A helical stretch rich in glutamate, with glutamines, alanines and one tryptophan among the acids, forms most of the surface this nanobody covers. Arginines in two loops lie at its edges. The target is a YolD-like family protein from Ammoniphilus oxalaticus.

Target sequence: MIKDRGNIKWTSMMLAEHRGLLQQLEESARDVNPPVKSAEELAELAEQAAWALEQRRIVTISYWQNKRKQTTSGLIKQIDRRTQALMIVTECGGVSWIAAKTIFSFE

Starting nanobody: QVQLVEYGGGSVQAGGYLRLSCVASGSDFSSYAMGWYRQAPGKERELVASITRRGTTNYADSVKGRFTISRDNAKNTVYLQMNSLKPEDTAVYYCAASNVLEGGEKYWGQGTQVTVSS

Predicted starting complex, target first:
Amino acid sequence: MIKDRGNIKWTSMMLAEHRGLLQQLEESARDVNPPVKSAEELAELAEQAAWALEQRRIVTISYWQNKRKQTTSGLIKQIDRRTQALMIVTECGGVSWIAAKTIFSFE
Amino acid sequence: QVQLVEYGGGSVQAGGYLRLSCVASGSDFSSYAMGWYRQAPGKERELVASITRRGTTNYADSVKGRFTISRDNAKNTVYLQMNSLKPEDTAVYYCAASNVLEGGEKYWGQGTQVTVSS
Repeated sequence: MIKDRGNIKWTSMMLAEHRGLLQQLEESARDVNPPVKSAEELAELAEQAAWALEQRRIVTISYWQNKRKQTTSGLIKQIDRRTQALMIVTECGGVSWIAAKTIFSFE
Repeated sequence: QVQLVEYGGGSVQAGGYLRLSCVASGSDFSSYAMGWYRQAPGKERELVASITRRGTTNYADSVKGRFTISRDNAKNTVYLQMNSLKPEDTAVYYCAASNVLEGGEKYWGQGTQVTVSS
């Protein structure tokens, strides 16, 4: 039946475009904005990070990357004061550099 | 330049309590994050407790639930309340101040002895 075959083809093309738009909306709805931090909040994080480094304390950091909230746990091994970034080494030896301005929370 | 002087050390029996204070002079105390460190003979100096300029605290696992750090910016003083003391807490206790905006260098007090007998 031409109507069914035509409707199926046209409907499938509209559904593909509709699904593409819905996927874009769904993906953007999951996007997270980066944190906004004052200079005082950044100094607070720097204070906490410096002491965690000295203490050799395992920290848990929630941070923004690729439009998503990410979480990592490990030891702070280095703090780069020029870039205001933390080097985190996980228990498995993985290395991450996390900019302080991207941090949502610091345990 | 900030100068730090510790008070309140002494000898106490296990299970007892002491309150240390550290009085700062010579600079704006409220611009410093503060910490208490301790060093027992033959051991490394270790951070016991810290408090940020905004009052966020952190503790070594060995003292959590027993020690409390606090600050009083009006009196230029940081305190360490030490409860349920153990012989393992015996050490010289040092007050430290740092300002990350000034490169993070620490200023140290001369220390006060805490001795906990069993």

All structures and binding outcomes here come from computation, and none has been measured. Numbering runs sequentially along each chain, with no antibody scheme. Every swap is made in the nanobody, and each trial is compared with the incumbent, the best design so far.

At the start, CDR2 faces the target's E40, E44 and E47 and reaches across to its Q55 and R57. The nanobody's A33, L47 and S50 rest against target W51, while its Y37 and K106 engage target E54.

What does R54→Q do in CDR2?

Prediction: The swap is computed to be favorable, and it becomes the incumbent. The arginine lies against target E40 and E44 without forming a salt bridge. Glutamine keeps the E44 contact and hydrogen bonds to E40, so a shorter polar group may fit here better than a long charged one.

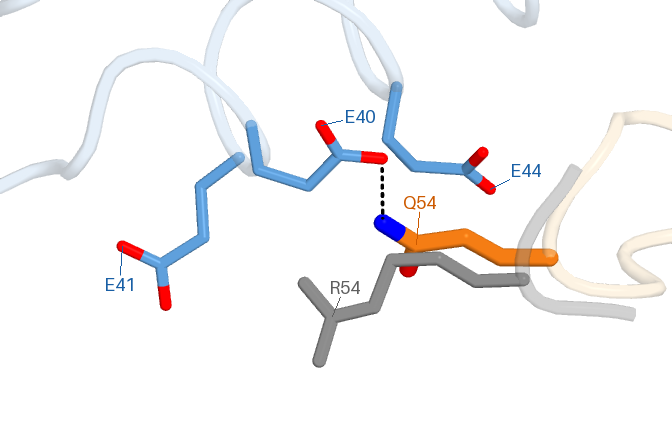
R54→Q beside target E40, E41 and E44, with the old side chain gray, the new one orange and target residues blue. Dashes in these pictures mark polar contacts in a single prediction; the text counts only contacts that most of the models share.

How does Y59→F + G103→S + G104→P fare?

Prediction: The combination is predicted to be very helpful, and all three swaps carry forward. In CDR2, F59 makes a backbone hydrogen bond to target Q55, which the tyrosine only grazed. In CDR3, S103 stays marginal, but P104 settles against target R81, where glycine had no steady contact. Replacing two glycines may stiffen the loop, though the trial cannot apportion credit.

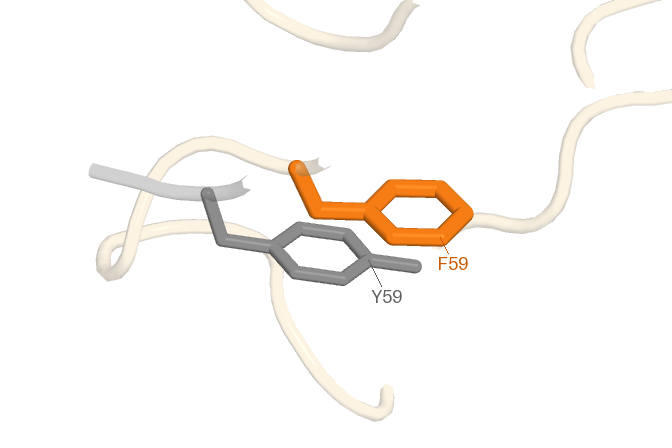
Y59→F, with no target residue near enough to be drawn.

What about A33→N + T52→Y + T56→K?

Prediction: This set is computed to be strongly unfavorable, with no reliable binding pose. A33 had fitted against target E47 and W51, and both threonines had hydrogen bonded to target E44. Three larger side chains may crowd the helix, but none can be singled out.

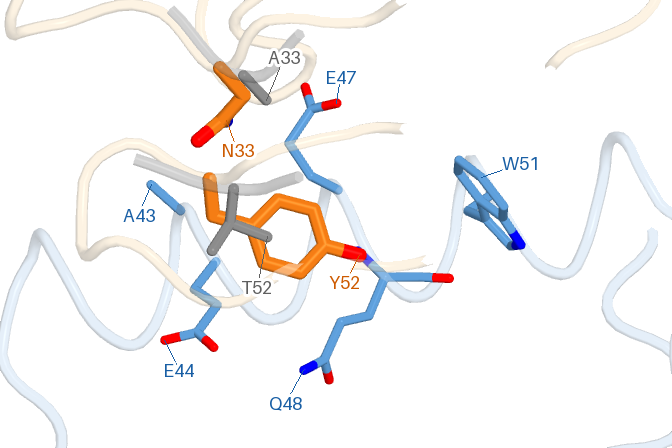
T52→Y and A33→N among target A43, E44, E47, Q48 and W51.

What happens with A33→S in CDR1?

Prediction: Serine is predicted to be helpful and joins the incumbent. It keeps alanine's contacts with target E47 and W51 and adds a hydrogen bond to the tryptophan. The framework's Y37 now touches that ring too. A hydroxyl seems to supply a polar partner at little cost in space.

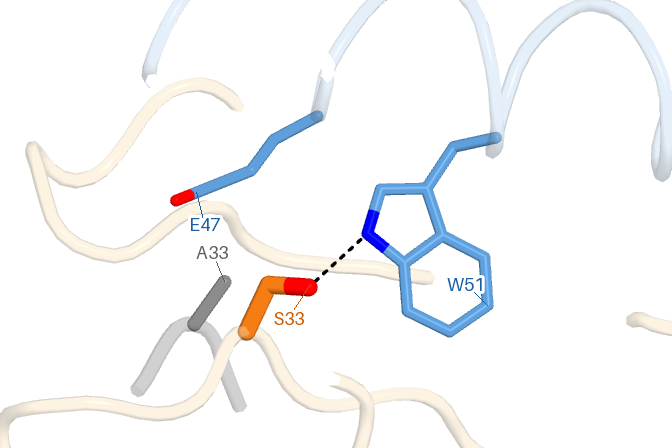
A33→S next to target E47 and W51.

How does N58→I play out in CDR2?

Prediction: It is predicted to be very harmful. Asparagine hydrogen bonds to target R57, which isoleucine's side chain cannot do. Isoleucine leans on target W51 instead, and the nanobody's S33 loses its hold on that ring. The new hydrophobic contact appears a poor exchange for both.

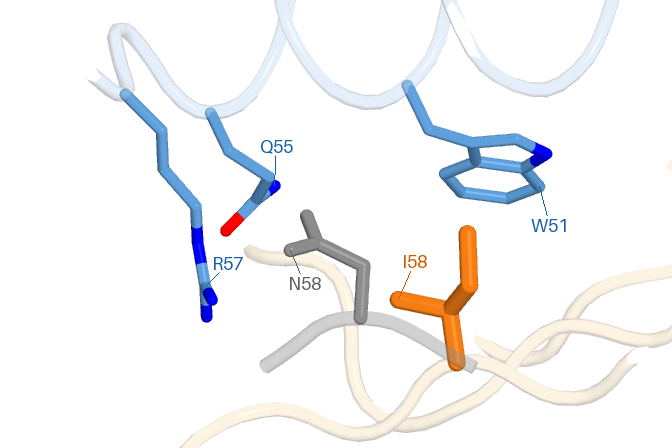
N58→I with target W51, Q55 and R57.

What follows from S33→A + F59→Y + P104→G?

Prediction: These reversions are computed to be unfavorable. Alanine gives up the hydrogen bond to target W51, glycine loses proline's faint touch on target R81, and position 59 stays peripheral. The result agrees with serine's earlier benefit, although the other swaps may contribute.

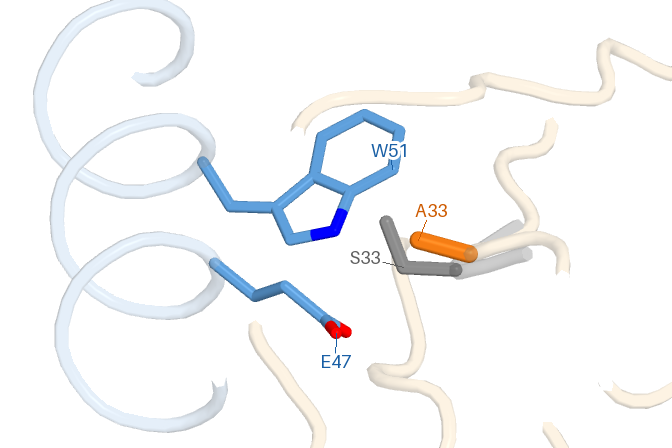
S33→A beside target E47 and W51.

What does N58→H do?

Prediction: Histidine is predicted to be harmful, though less so than isoleucine. It preserves the hydrogen bond to target R57 and also presses against that residue. The contacts do not explain the setback, but evidently a hydrogen bond alone does not reproduce asparagine's fit.

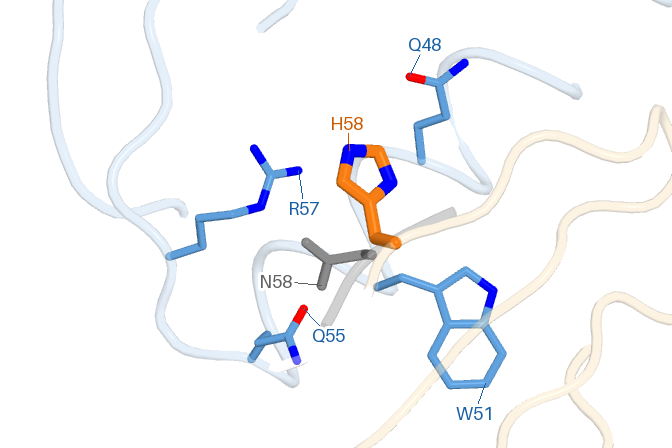
N58→H among target Q48, W51, Q55 and R57.

How does P104→L fare in CDR3?

Prediction: The swap is predicted to be harmless but brings no gain, so the incumbent stays. In this comparison both side chains only brush target R81. Proline's rigid ring therefore seems dispensable, at least when leucine replaces it.

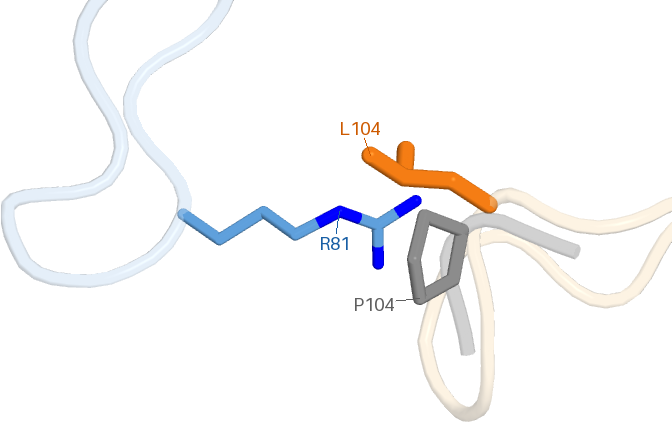
P104→L near target R81.

What about T52→D + F59→Y + S98→V?

Prediction: Together they are computed to be highly unfavorable, and the complex has no dependable pose. T52 had hydrogen bonded to target E44 and nestled against E47 and Q48, so aspartate would put negative charge among acids. Valine also adds bulk where S98 meets target W51. Either could be responsible.

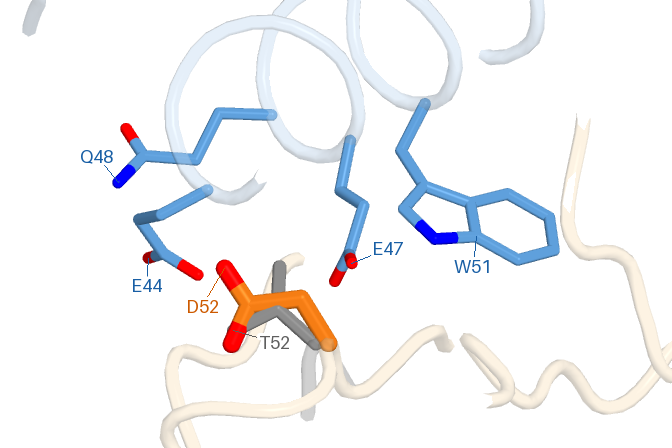
T52→D overlaid on the incumbent's pose, with target E44, E47, Q48 and W51.

What happens with S33→N?

Prediction: Asparagine is predicted to be very harmful. It still touches target E47 and W51, but hydrogen bonds to the glutamate in place of the tryptophan. The framework's Y37 and L47 lose contacts as well. Since alanine and serine both do better, the site probably has room only for a small side chain.

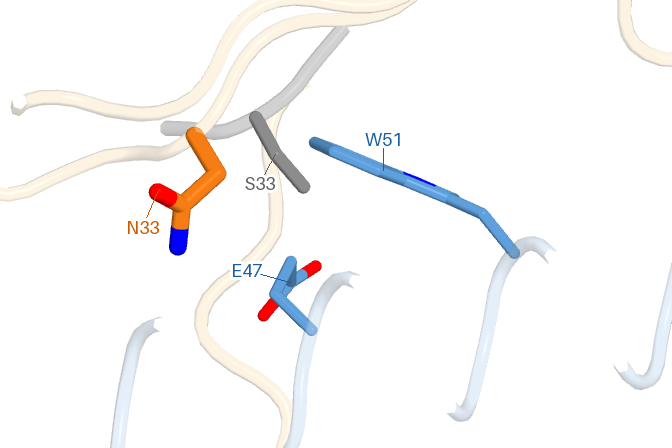
S33→N against target E47 and W51.

How does S50→T play out in CDR2?

Prediction: This swap is computed to be unfavorable. Both residues lie against target W51, but with threonine the nanobody's L47 loses its contact with target E54 and its backbone hydrogen bond to Q55. The extra methyl group may disturb how the nanobody sits over the ring.

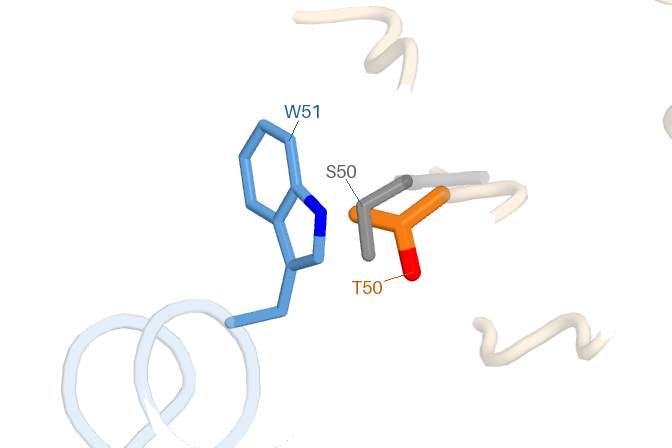
S50→T against target W51.

What does F59→Y do alone?

Prediction: It is computed to be neutral, and the incumbent stands. Either ring just skims target Q55, so the hydroxyl seems to matter little. This suggests that the earlier gain from three swaps owed more to the CDR3 pair than to phenylalanine.

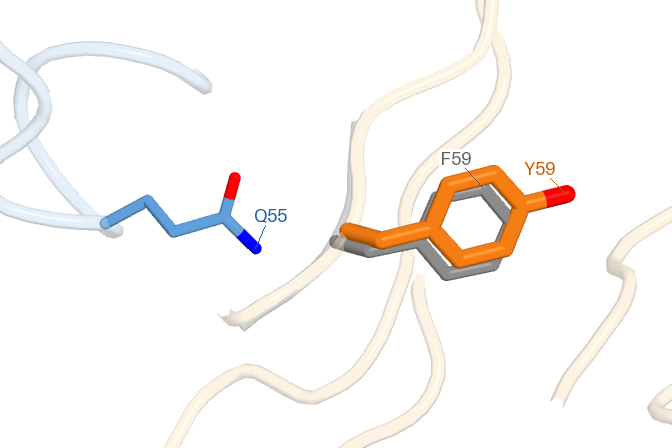
F59→Y near target Q55.

How does N58→W + F59→Y + L101→E fare?

Prediction: The trio is predicted to be severely harmful. W58 spreads over target Q55 and R57 and hydrogen bonds to Q55 in place of R57. Y59 has no steady contact, and E101 nearly loses leucine's contact with target A43. Tyrosine alone is neutral, which points toward the bulky tryptophan, the added acid or both.

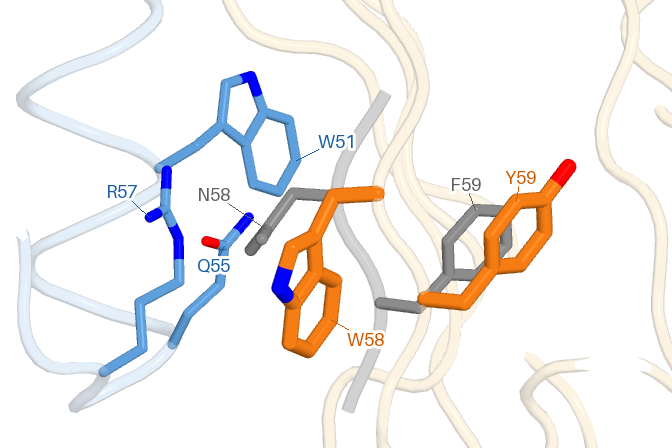
N58→W and F59→Y with target W51, Q55 and R57.

What follows from S33→E + R53→E + V100→L?

Prediction: The outcome is computed to be strongly unfavorable, with no trustworthy pose. S33 and R53 both met target E47, the arginine through a salt bridge, so two glutamates here would likely be repelled. Leucine also enlarges a valine that fitted against target A46, E47 and A50. Their separate effects are unknown.

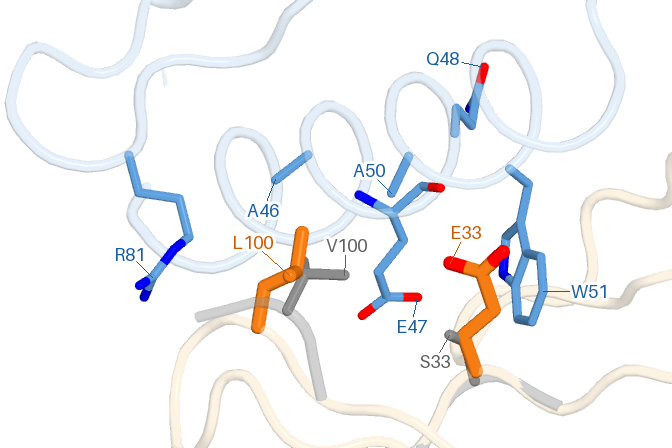
V100→L and S33→E overlaid on the incumbent's pose, with target A46, E47, Q48, A50, W51 and R81.

What about S50→G?

Prediction: Glycine is predicted to be harmless, without displacing the incumbent. It hardly reaches target W51, and the nanobody's S33 loses its hydrogen bond there, but T52 and N58 gain contact with the ring. Neighbors apparently compensate when this side chain is removed.

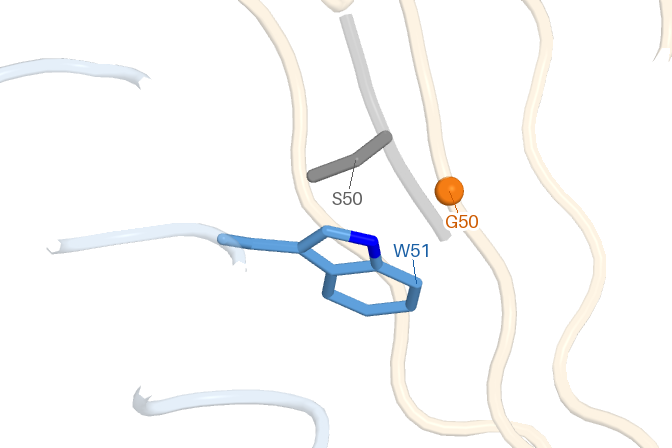
S50→G beside target W51.

What happens with S50→V?

Prediction: Valine is predicted to be harmful. It touches target W51 as serine does, but the nanobody's S33 and Y37 both lose the ring. Threonine and valine share a branched shape and a similar setback, while glycine is tolerated, so bulk is a likelier cause than polarity.

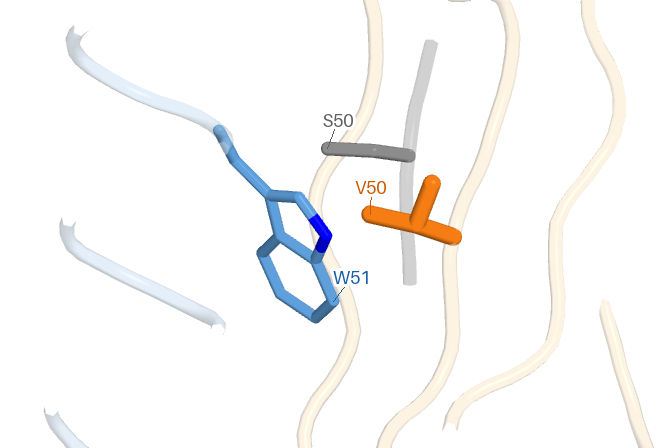
S50→V against target W51.

How does Q54→H play out?

Prediction: It is computed to be highly unfavorable. Histidine keeps glutamine's contact with target E44 and gains a hydrogen bond to E40, so the local contacts do not account for the result. Farther off, the nanobody's L47 loses its contacts with target E54 and Q55, and T52 loses target Q48, hinting at a shifted fit.

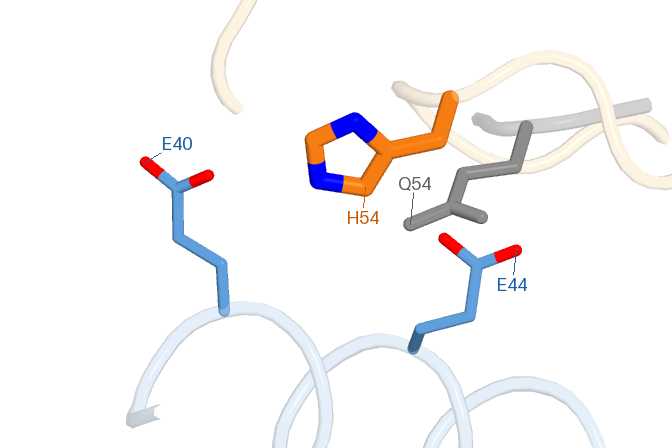
Q54→H with target E40 and E44.

What does T52→I do?

Prediction: This single swap is predicted to be very harmful and leaves no credible pose. Isoleucine is branched like threonine, but it is larger and lacks the hydroxyl that bonds to target E44. Along with the sets containing tyrosine or aspartate here, it suggests a need for a small, uncharged hydrogen bond donor.

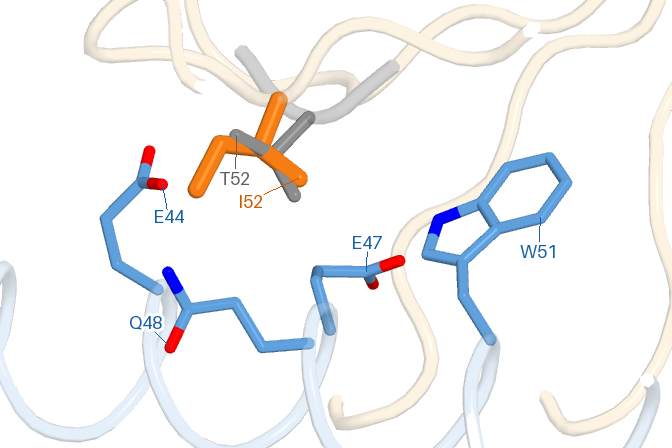
T52→I among target E44, E47, Q48 and W51.

How does G35→S + I51→V + P104→L fare?

Prediction: The combination is computed to be strongly unfavorable. The nanobody's positions 35 and 51 lose their slight touch on target W51, as S33 and Y37 lose their firmer contacts with it. L104 grazes target I79 and R81. That leucine is harmless alone, so one or both of the other swaps probably unsettle the surface that holds the tryptophan.

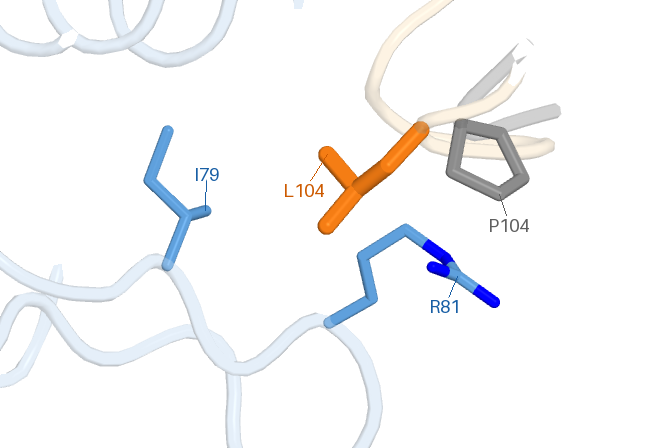
P104→L near target I79 and R81.

The best design overall carries A33→S + R54→Q + Y59→F + G103→S + G104→P. It is predicted to be far more favorable than the start, and its interface is modelled with confidence.

Final nanobody: QVQLVEYGGGSVQAGGYLRLSCVASGSDFSSYSMGWYRQAPGKERELVASITRQGTTNFADSVKGRFTISRDNAKNTVYLQMNSLKPEDTAVYYCAASNVLESPEKYWGQGTQVTVSS

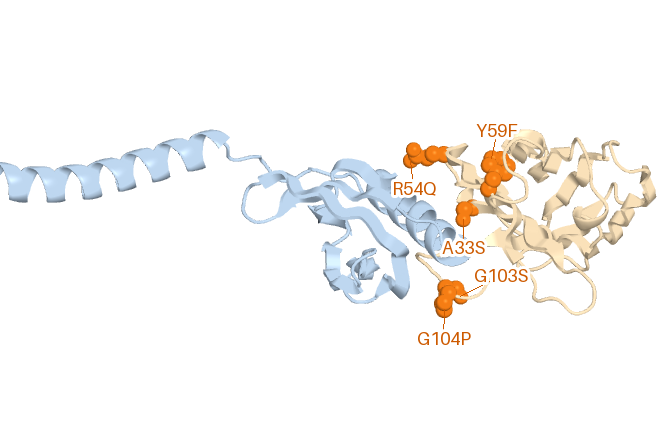
The final complex, with the target pale blue, the nanobody pale orange and side chains that differ from the start as orange spheres.

The predictions favor a binder that leaves room for the target's W51. That means serine at nanobody position 33 and serine or glycine at 50, with Y37, L47, S98 and K106 completing the surround. Along the acidic helix, they favor T52 and T56 as hydrogen bond donors to target E44, and glutamine at 54 over arginine or histidine. Asparagine is the preferred residue at 58, facing target R57.

The best model also keeps salt bridges from R53 to target E47 and from K106 to target E54, while V100 and L101 cover the helix's alanines, though none of these is tested alone. Positions 59 and 104 tolerate some variation. The changes to avoid are extra bulk at 33, 50, 52 or 58, loss of the hydroxyl at 52 and, more tentatively, new acids facing the target's glutamates.